The starting design was a 112-residue nanobody (VHH) set against a patch of helices and loops on the target, protein BUD31 homolog. All structures and binding effects described here were predicted computationally, and none is an experimental finding.

Target sequence: MPKVKRSRKPPPDGWELVEPTLDELDQKMREAETEPHEGKRKVESLWPIFRLHHQRSRYIFDLFYKRKAISRELYKYCIRGGYADKNLIAKWKKQGYENLCCLRCIQTRDTNFGTNCICRVPKGKLEVGRIIECTHCGCRGCSG

Starting design: EVQLVESGGGLVQAGGSLRLSCVASGIDLGNSLNAWYRQPPGNERDWVATIKDGYTIYADSVKGRFTVSRDNAKNTLYLQMNSLEPEDTATYYCWDYKNDIWGQGTLVTVSS

Folding the sequences together gives this model.
Amino acid sequence: MPKVKRSRKPPPDGWELVEPTLDELDQKMREAETEPHEGKRKVESLWPIFRLHHQRSRYIFDLFYKRKAISRELYKYCIRGGYADKNLIAKWKKQGYENLCCLRCIQTRDTNFGTNCICRVPKGKLEVGRIIECTHCGCRGCSG
Amino acid sequence: EVQLVESGGGLVQAGGSLRLSCVASGIDLGNSLNAWYRQPPGNERDWVATIKDGYTIYADSVKGRFTVSRDNAKNTLYLQMNSLEPEDTATYYCWDYKNDIWGQGTLVTVSS
């Protein structure tokens, strides 16, 4: 049987504005989970999952915090429903983290030397021509 | 060239109506999320209304008086403003989420 969705309250005004995009990103995430990994490194198989999680959260962050184009009630509904990551969004509000690609890149317990992911190194502190690659999402840098 | 161009602003008496247009060039507004904002003189830009796929939401200050719509065949976003008040005086801007672009604005002045 499918899980019963929360039916005691209708979604807040404006849900129909954001739902199609959130559902599309969720569908793409599910497709990425089942996509063949032929010819790919093991870490690359997870990059789409991290990228889509970021995209989904960024959509809601941009609409609420940057543009004030949706209500606080709708924003909270998206957070409670798991459509956007409140912890990632909280980091985007802090100086230096405005473009953070994921929370794991700043979880130092996941590294041998207690350091952030290489994608957190500011471009000005990299050797000219150095190519970096985030192990989680494959980005080329996310420091702001 | 990618741009949004607002038009239809002007001077109108309180209680009057005005229809703003926002014509997009070089981009397609269809399936995007669009919004109207306004900047009263000497103040910050405020959100007015949002539209996507025929669904709309409005700021409380304009709900029931303003209607946002979009004509995809003309690639044009509209704002119908009724029962205008002096507090509605502002430069009105349209915005497109997909391309993150703004128009240059059209001034609406509501006299008492």
């Amino acid at each position: 049987m499918p899980k019963v969705k929360r039916s005691r309250k209708p979604p807040p005004d404006g849900w129909e504005l954001v739902e199609p995009t959130l559902d599309e990103l969720d569908q793409k995430m599910r497709e990425a989970e089942t996509e063949p990994h032929e010819g790919k490194r093991k870490v690359e198989s997870l990059w789409p999952i991290f990228r889509l999680h970021h995209q989904r959260s960024r959509y809601i962050f941009d609409l609420f915090y940057k543009r004030k184009a949706i209500s606080r009630e709708l924003y909270k509904y998206c957070i409670r429903g798991g459509y956007a990551d409140k912890n990632l969004i909280a980091k985007w509000k802090k100086q230096g983290y405005e473009n953070l690609c994921c929370l794991r890149c700043i979880q130092t317990r996941d590294t041998n030397f207690g350091t952030n992911c290489i994608c957190r190194v500011p471009k000005g502190k990299l050797e000219v021509g150095r190519i970096i690659e985030c192990t989680h999402c494959g980005c080329r840098g996310c420091s702001g | 060239e990618v741009q949004l161009v607002e038009s239809g602003g002007g001077l109108v008496q309180a209680g009057g109506s005005l229809r703003l247009s926002c014509v997009a060039s070089g981009i397609d507004l269809g399936n995007s999320l669009n919004a109207w904002y306004r900047q009263p003189p000497g103040n910050e830009r405020d959100w007015v209304a949002t539209i996507k796929d025929g669904y709309t939401i409005y700021a409380d200050s304009v709900k029931g008086r303003f209607t946002v719509s979009r004509d995809n065949a003309k690639n044009t976003l509209y704002l119908q403003m009724n029962s205008l008040e002096p507090e509605d005086t502002a430069t009105y801007y349209c915005w497109d989420y997909k391309n993150d672009i703004w128009g240059q604005g059209t001034l609406v002045t509501v006299s008492s």

Numbering runs sequentially along each chain and follows no antibody scheme. In the binder's CDR2, Thr50, Lys52, Tyr55 and Ile57 gathered around target Leu17, while Leu33 of CDR1 joined Trp95 and Tyr97 of CDR3 against target Leu63. Target Arg67 met binder Trp95, Asp100 and the framework residues Tyr37 and Trp102. Framework Trp47 rested on target Lys68 and Ala69. Each trial was compared with the baseline, the best design up to that point.

Trial 1 assessed T50D with I57W, and predicted binding was far weaker than the baseline's. Binder Thr50 had touched target Leu17 and hydrogen-bonded to the Ala69 backbone, while Ile57 had lain against target Asp13, Leu17 and Ile70. The variant could not be placed reliably. A carboxylate beside a leucine and an oversized indole were both plausible causes.

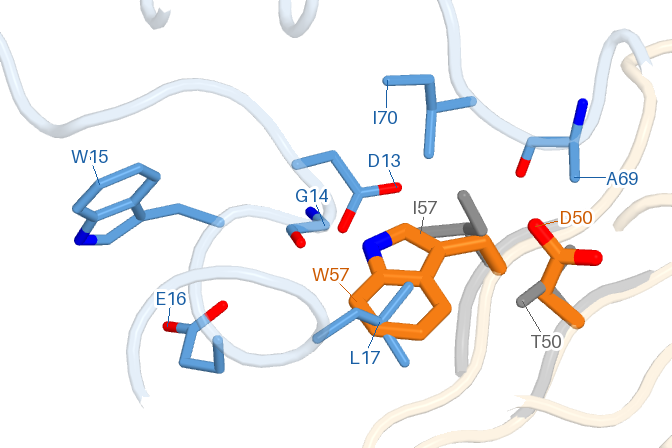
T50D and I57W overlaid on the earlier pose near target Asp13, Leu17, Ala69 and Ile70, with old side chains gray, new ones orange and target residues blue. The close-ups each come from a single predicted structure, whose polar contacts are dashed; the description keeps to bonds found in a majority of the models.

Introduced in trial 2, T50W and D100Q were a large setback for predicted binding. No dependable complex emerged. Tryptophan may have been too large for the threonine's place beside target Leu17 and Ala69, and neutral glutamine could not reproduce the salt bridge from binder Asp100 to target Arg67.

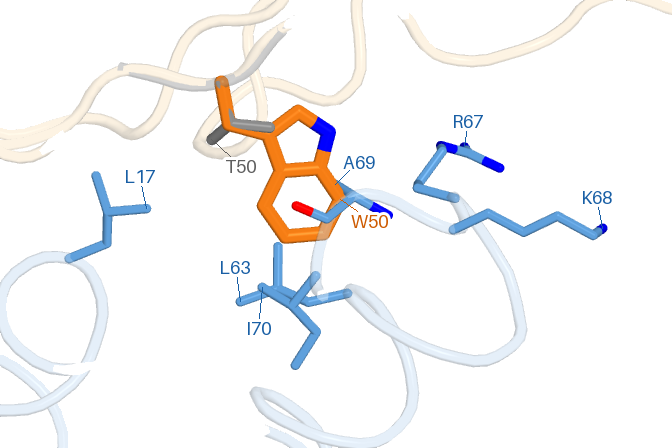
T50W overlaid on the earlier pose, with target Leu17, Leu63, Arg67 and Ala69.

Trial 3, L33E with I57E, was a steep computed regression from the baseline. Both original side chains had touched target leucines, and the variant had no clear binding mode. Burying carboxylates there was probably costly, and binder Glu57 may also have repelled target Asp13.

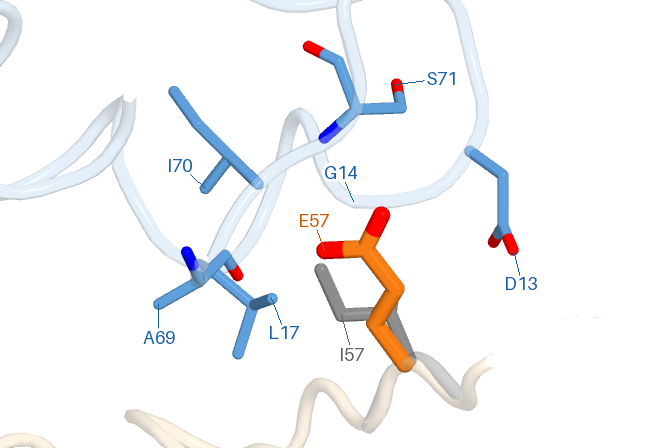
I57E overlaid on the earlier pose, with target Asp13, Leu17 and Ile70.

In trial 4, I57M and D100L greatly weakened predicted binding. The binder's position became uncertain. Leucine could not form the salt bridge to target Arg67, and flexible methionine may have fitted against target Leu17 less snugly than isoleucine.

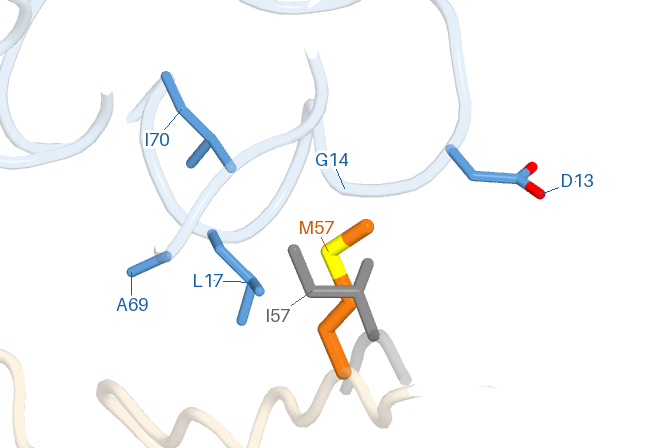
I57M beside target Asp13, Leu17 and Ile70.

T56A and N99Y, in trial 5, were predicted to make the nanobody bind better. Thr56 in CDR2 had only grazed target Asp13 and Leu17, and alanine grazed Leu17 alone. Position 99 in CDR3 made no lasting target contact before or after. Binder Asp100 gained a salt bridge to target Lys66, but the mutated residues' own contacts did not explain the gain. Both mutations were carried forward.

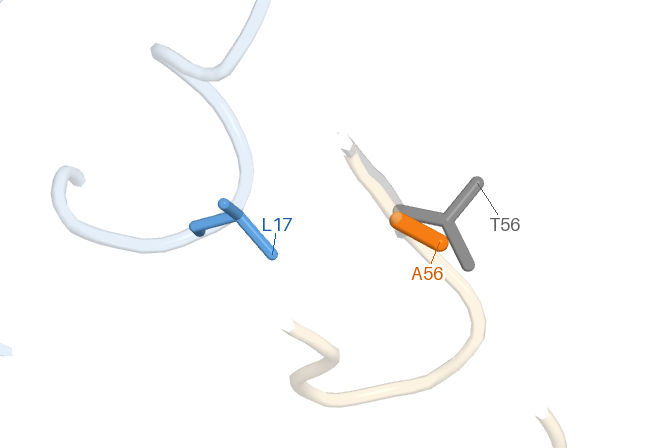
T56A beside target Leu17.

In trial 6, the computed affinity conferred by K52R and Y97H exceeded that of the baseline. Binder Lys52 had simply leaned on target Leu17. Arginine kept that contact, reached target Pro20, and hydrogen-bonded to the target's Leu17 backbone, Thr21 and Tyr59. Binder Tyr97 had touched target Tyr59 and Asp62 in the baseline, whereas histidine touched only Tyr59. Binder Leu33 also gained contact with target Leu17. The guanidinium group, able to donate hydrogen bonds in several directions, offered a plausible explanation, although neither mutation was tested alone. Both entered the baseline.

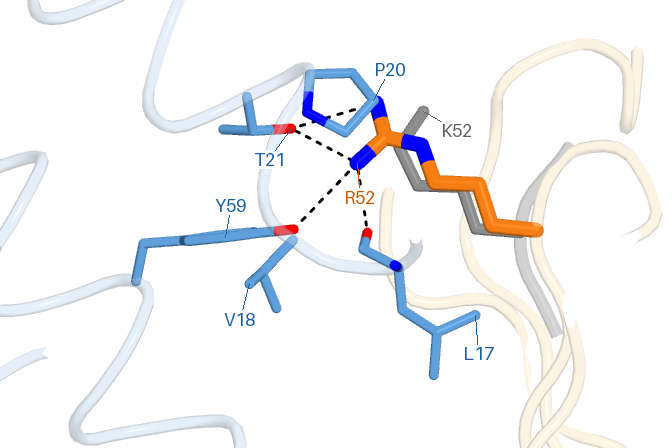
K52R with target Leu17, Pro20, Thr21 and Tyr59.

Trial 7 examined H97I with D100W, and modelled binding fell far below the baseline's. The variant lacked a trustworthy placement. It had given up the binder ring that met target Tyr59 and the carboxylate that paired with target Lys66 and Arg67, and either loss could have mattered.

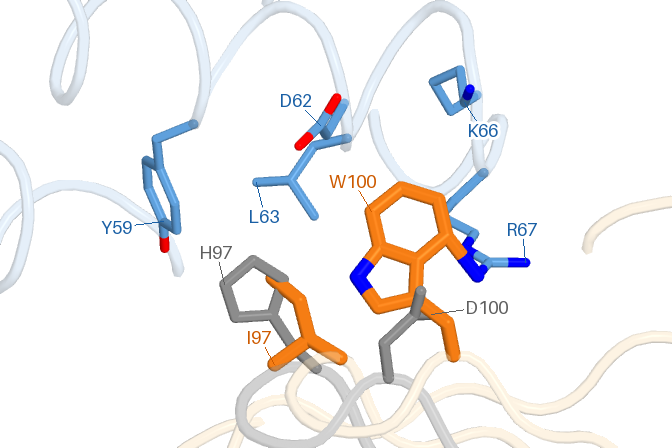
H97I and D100W with target Tyr59, Asp62, Lys66 and Arg67.

Y55R and D100Q, introduced in trial 8, were a setback for predicted binding. Arginine retained binder Tyr55's contact with target Glu16 and added a salt bridge to it. Glutamine replaced the salt bridges to target Lys66 and Arg67 with a hydrogen bond to Arg67. The new ion pair apparently did not make up for what was lost.

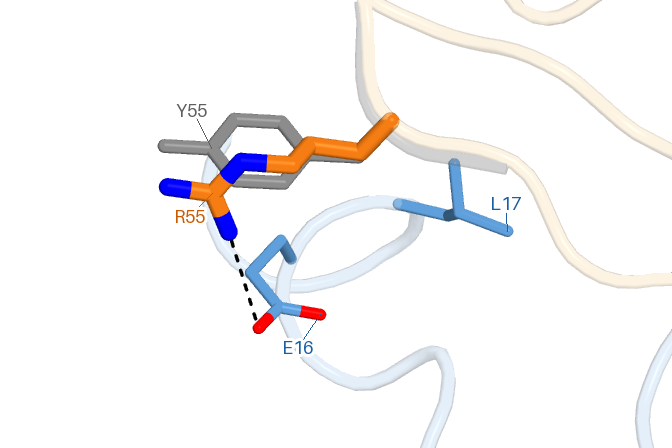
Y55R beside target Glu16 and Leu17.

Trial 9, T50N with Y55N, gave a large predicted regression. Binder Asn50 still touched target Leu17 and bonded to the Ala69 backbone, Asn55 still met target Glu16, and binder Ile57 gained contact with target Gly14. The contacts therefore left the loss unexplained, although polar amides may have been harder to bury.

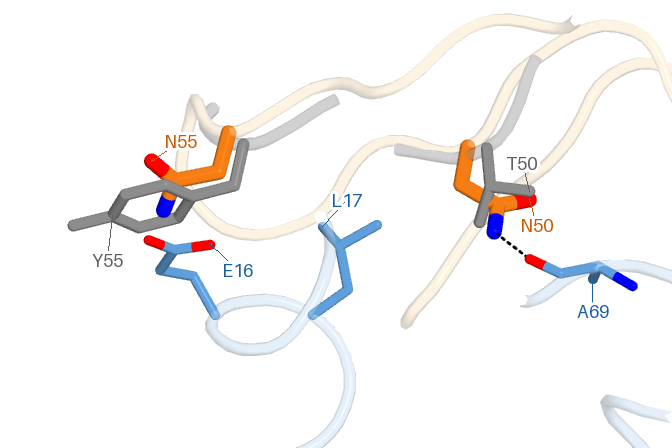
T50N and Y55N with target Glu16, Leu17 and Ala69.

In trial 10, L33V and Y55K sharply weakened computed binding. Binder Leu33 had spanned target Leu17 and Leu63, and valine may have been too short to do so. Lysine offered a charge complementary to target Glu16 but removed an aromatic ring. No reliable structure was available to check either idea.

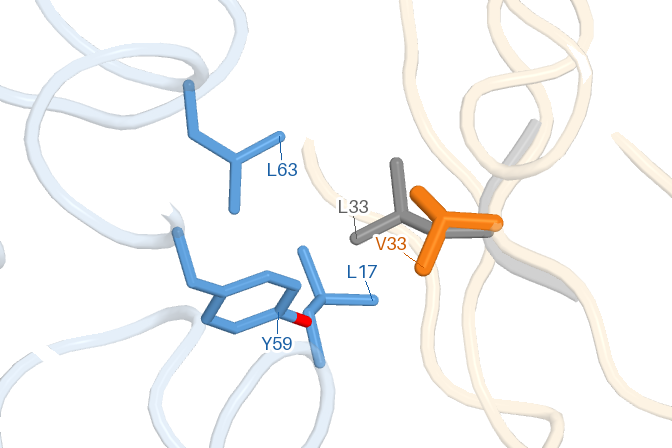
L33V overlaid on the earlier pose, with target Leu17, Tyr59 and Leu63.

A56W and D100W, in trial 11, were predicted to make the nanobody bind far worse. Its placement was unresolved. Binder Ala56 had only brushed target Leu17, and a bulky replacement may have disturbed CDR2, while position 100 again lost the charge that paired with target Lys66 and Arg67.

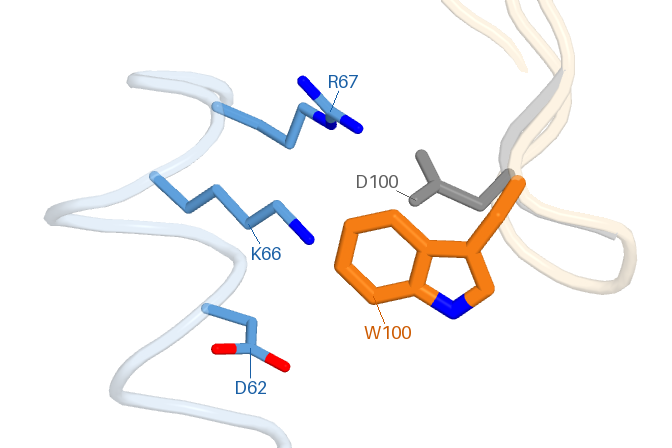
D100W overlaid on the earlier pose, with target Asp62, Lys66 and Arg67.

In trial 12, the expected affinity with L33T and T50S trailed the baseline's by a wide margin. No convincing pose was found. Both mutations removed nonpolar surface from binder side chains touching target Leu17, which probably loosened the packing even though serine retained a hydroxyl.

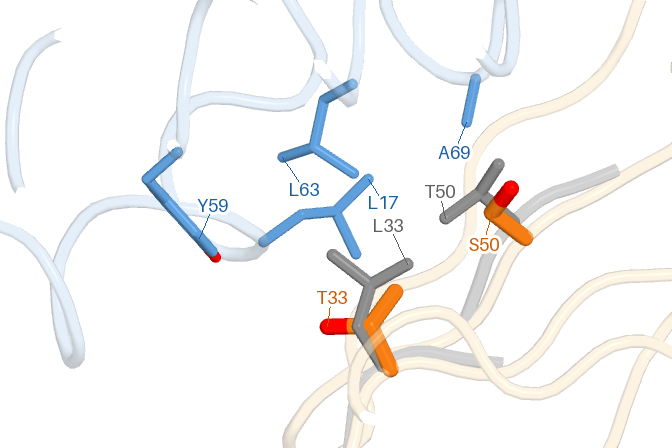
L33T and T50S overlaid on the earlier pose, with target Leu17, Leu63 and Ala69.

Trial 13 assessed Y55H with I57L, and predicted binding was about level with the baseline's. Histidine kept the contact with target Glu16, and leucine those with target Asp13 and Leu17. Another ring and another branched aliphatic chain seemed tolerable together, but neither was carried forward.

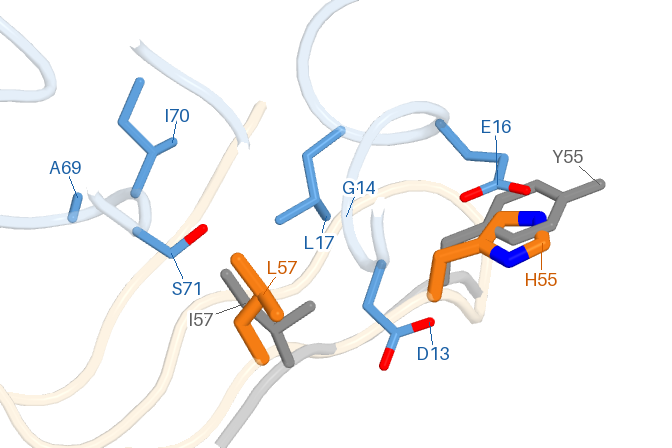
Y55H and I57L with target Asp13, Glu16, Leu17 and Ile70.

Introduced in trial 14, L33Y and A56V were a major setback for modelled binding. The variant had no well-defined position on the target. Tyrosine may have crowded the space by target Leu17 and Leu63, although an effect of valine at the interface's edge could not be excluded.

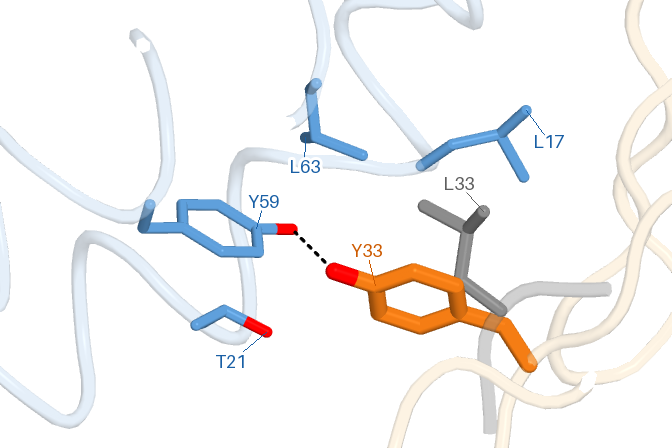
L33Y overlaid on the earlier pose, with target Leu17, Thr21, Tyr59 and Leu63.

Trial 15, R52H with Y55H, was a large computed regression from the baseline. Binder His52 still touched target Leu17 and Pro20 but lacked arginine's hydrogen bonds to the Leu17 backbone, Thr21 and Tyr59. Binder His55 stayed against target Glu16. Because Y55H had been tolerated in trial 13, the loss of arginine was the likelier cause.

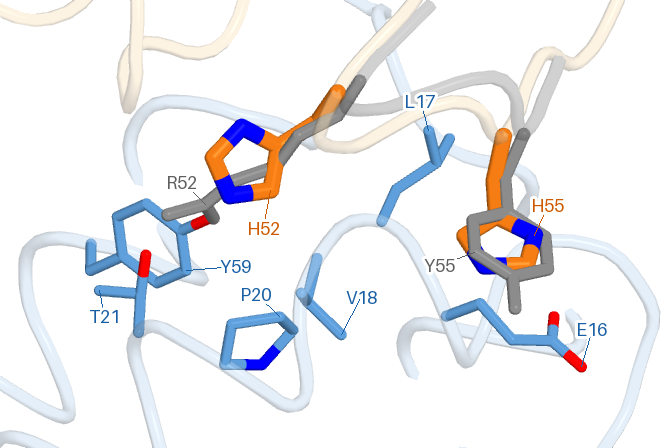
R52H and Y55H with target Glu16, Leu17, Pro20, Thr21 and Tyr59.

In trial 16, I51T and Y55F strengthened predicted binding. Position 51 in CDR2 made only glancing contact with target Leu17 before and after, and phenylalanine lay against target Glu16 as tyrosine had. The tyrosine hydroxyl thus appeared dispensable, but the contacts did not reveal why the pair helped. Both mutations were kept.

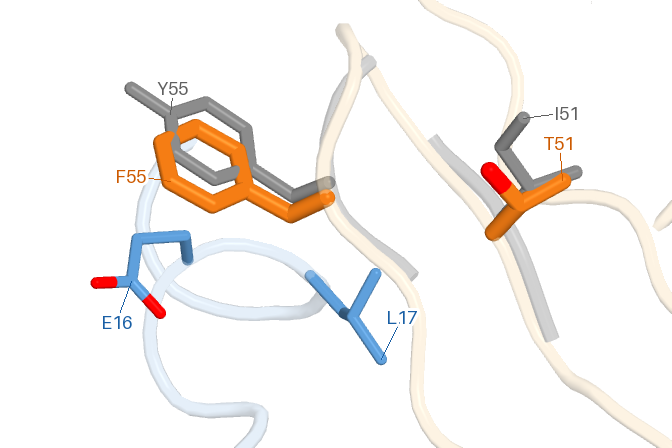
I51T and Y55F beside target Glu16 and Leu17.

The best design overall came from trial 16 and carried I51T, K52R, Y55F, T56A, Y97H and N99Y. Its predicted binding was far better than the starting design's, and its interface was modelled with moderate confidence. Binder Asp100 retained the salt bridge to target Arg67, though the one to Lys66 was no longer seen.

Final design: EVQLVESGGGLVQAGGSLRLSCVASGIDLGNSLNAWYRQPPGNERDWVATTRDGFAIYADSVKGRFTVSRDNAKNTLYLQMNSLEPEDTATYYCWDHKYDIWGQGTLVTVSS

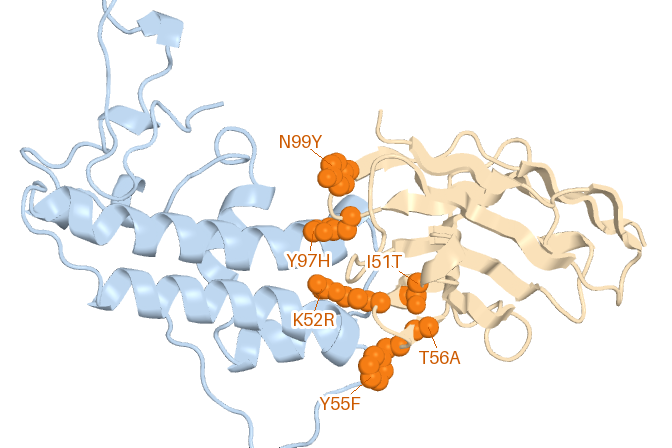
The final complex, with the target pale blue, the binder pale orange and side chains that differ from the start as orange spheres.

Taken together, the predictions favored a binder that covered target Leu17 and Leu63 with closely sized side chains: leucine at 33, threonine at 50 and isoleucine, or perhaps leucine, at 57. They favored arginine at 52 for hydrogen bonds to the target's Leu17 backbone, Thr21 and Tyr59, with aromatic rings at 55 and 97 against target Glu16 and Tyr59, respectively. Target Arg67 was best served by aspartate at 100, alongside binder Tyr37, Trp95 and Trp102, which, like Trp47, were never varied. Although mutations always came in pairs, the predictions argued against charge or substantial added bulk at 33, 50 and 57, smaller side chains at 33, 50 and 52, and removal of the ring at 55 or the negative charge at 100.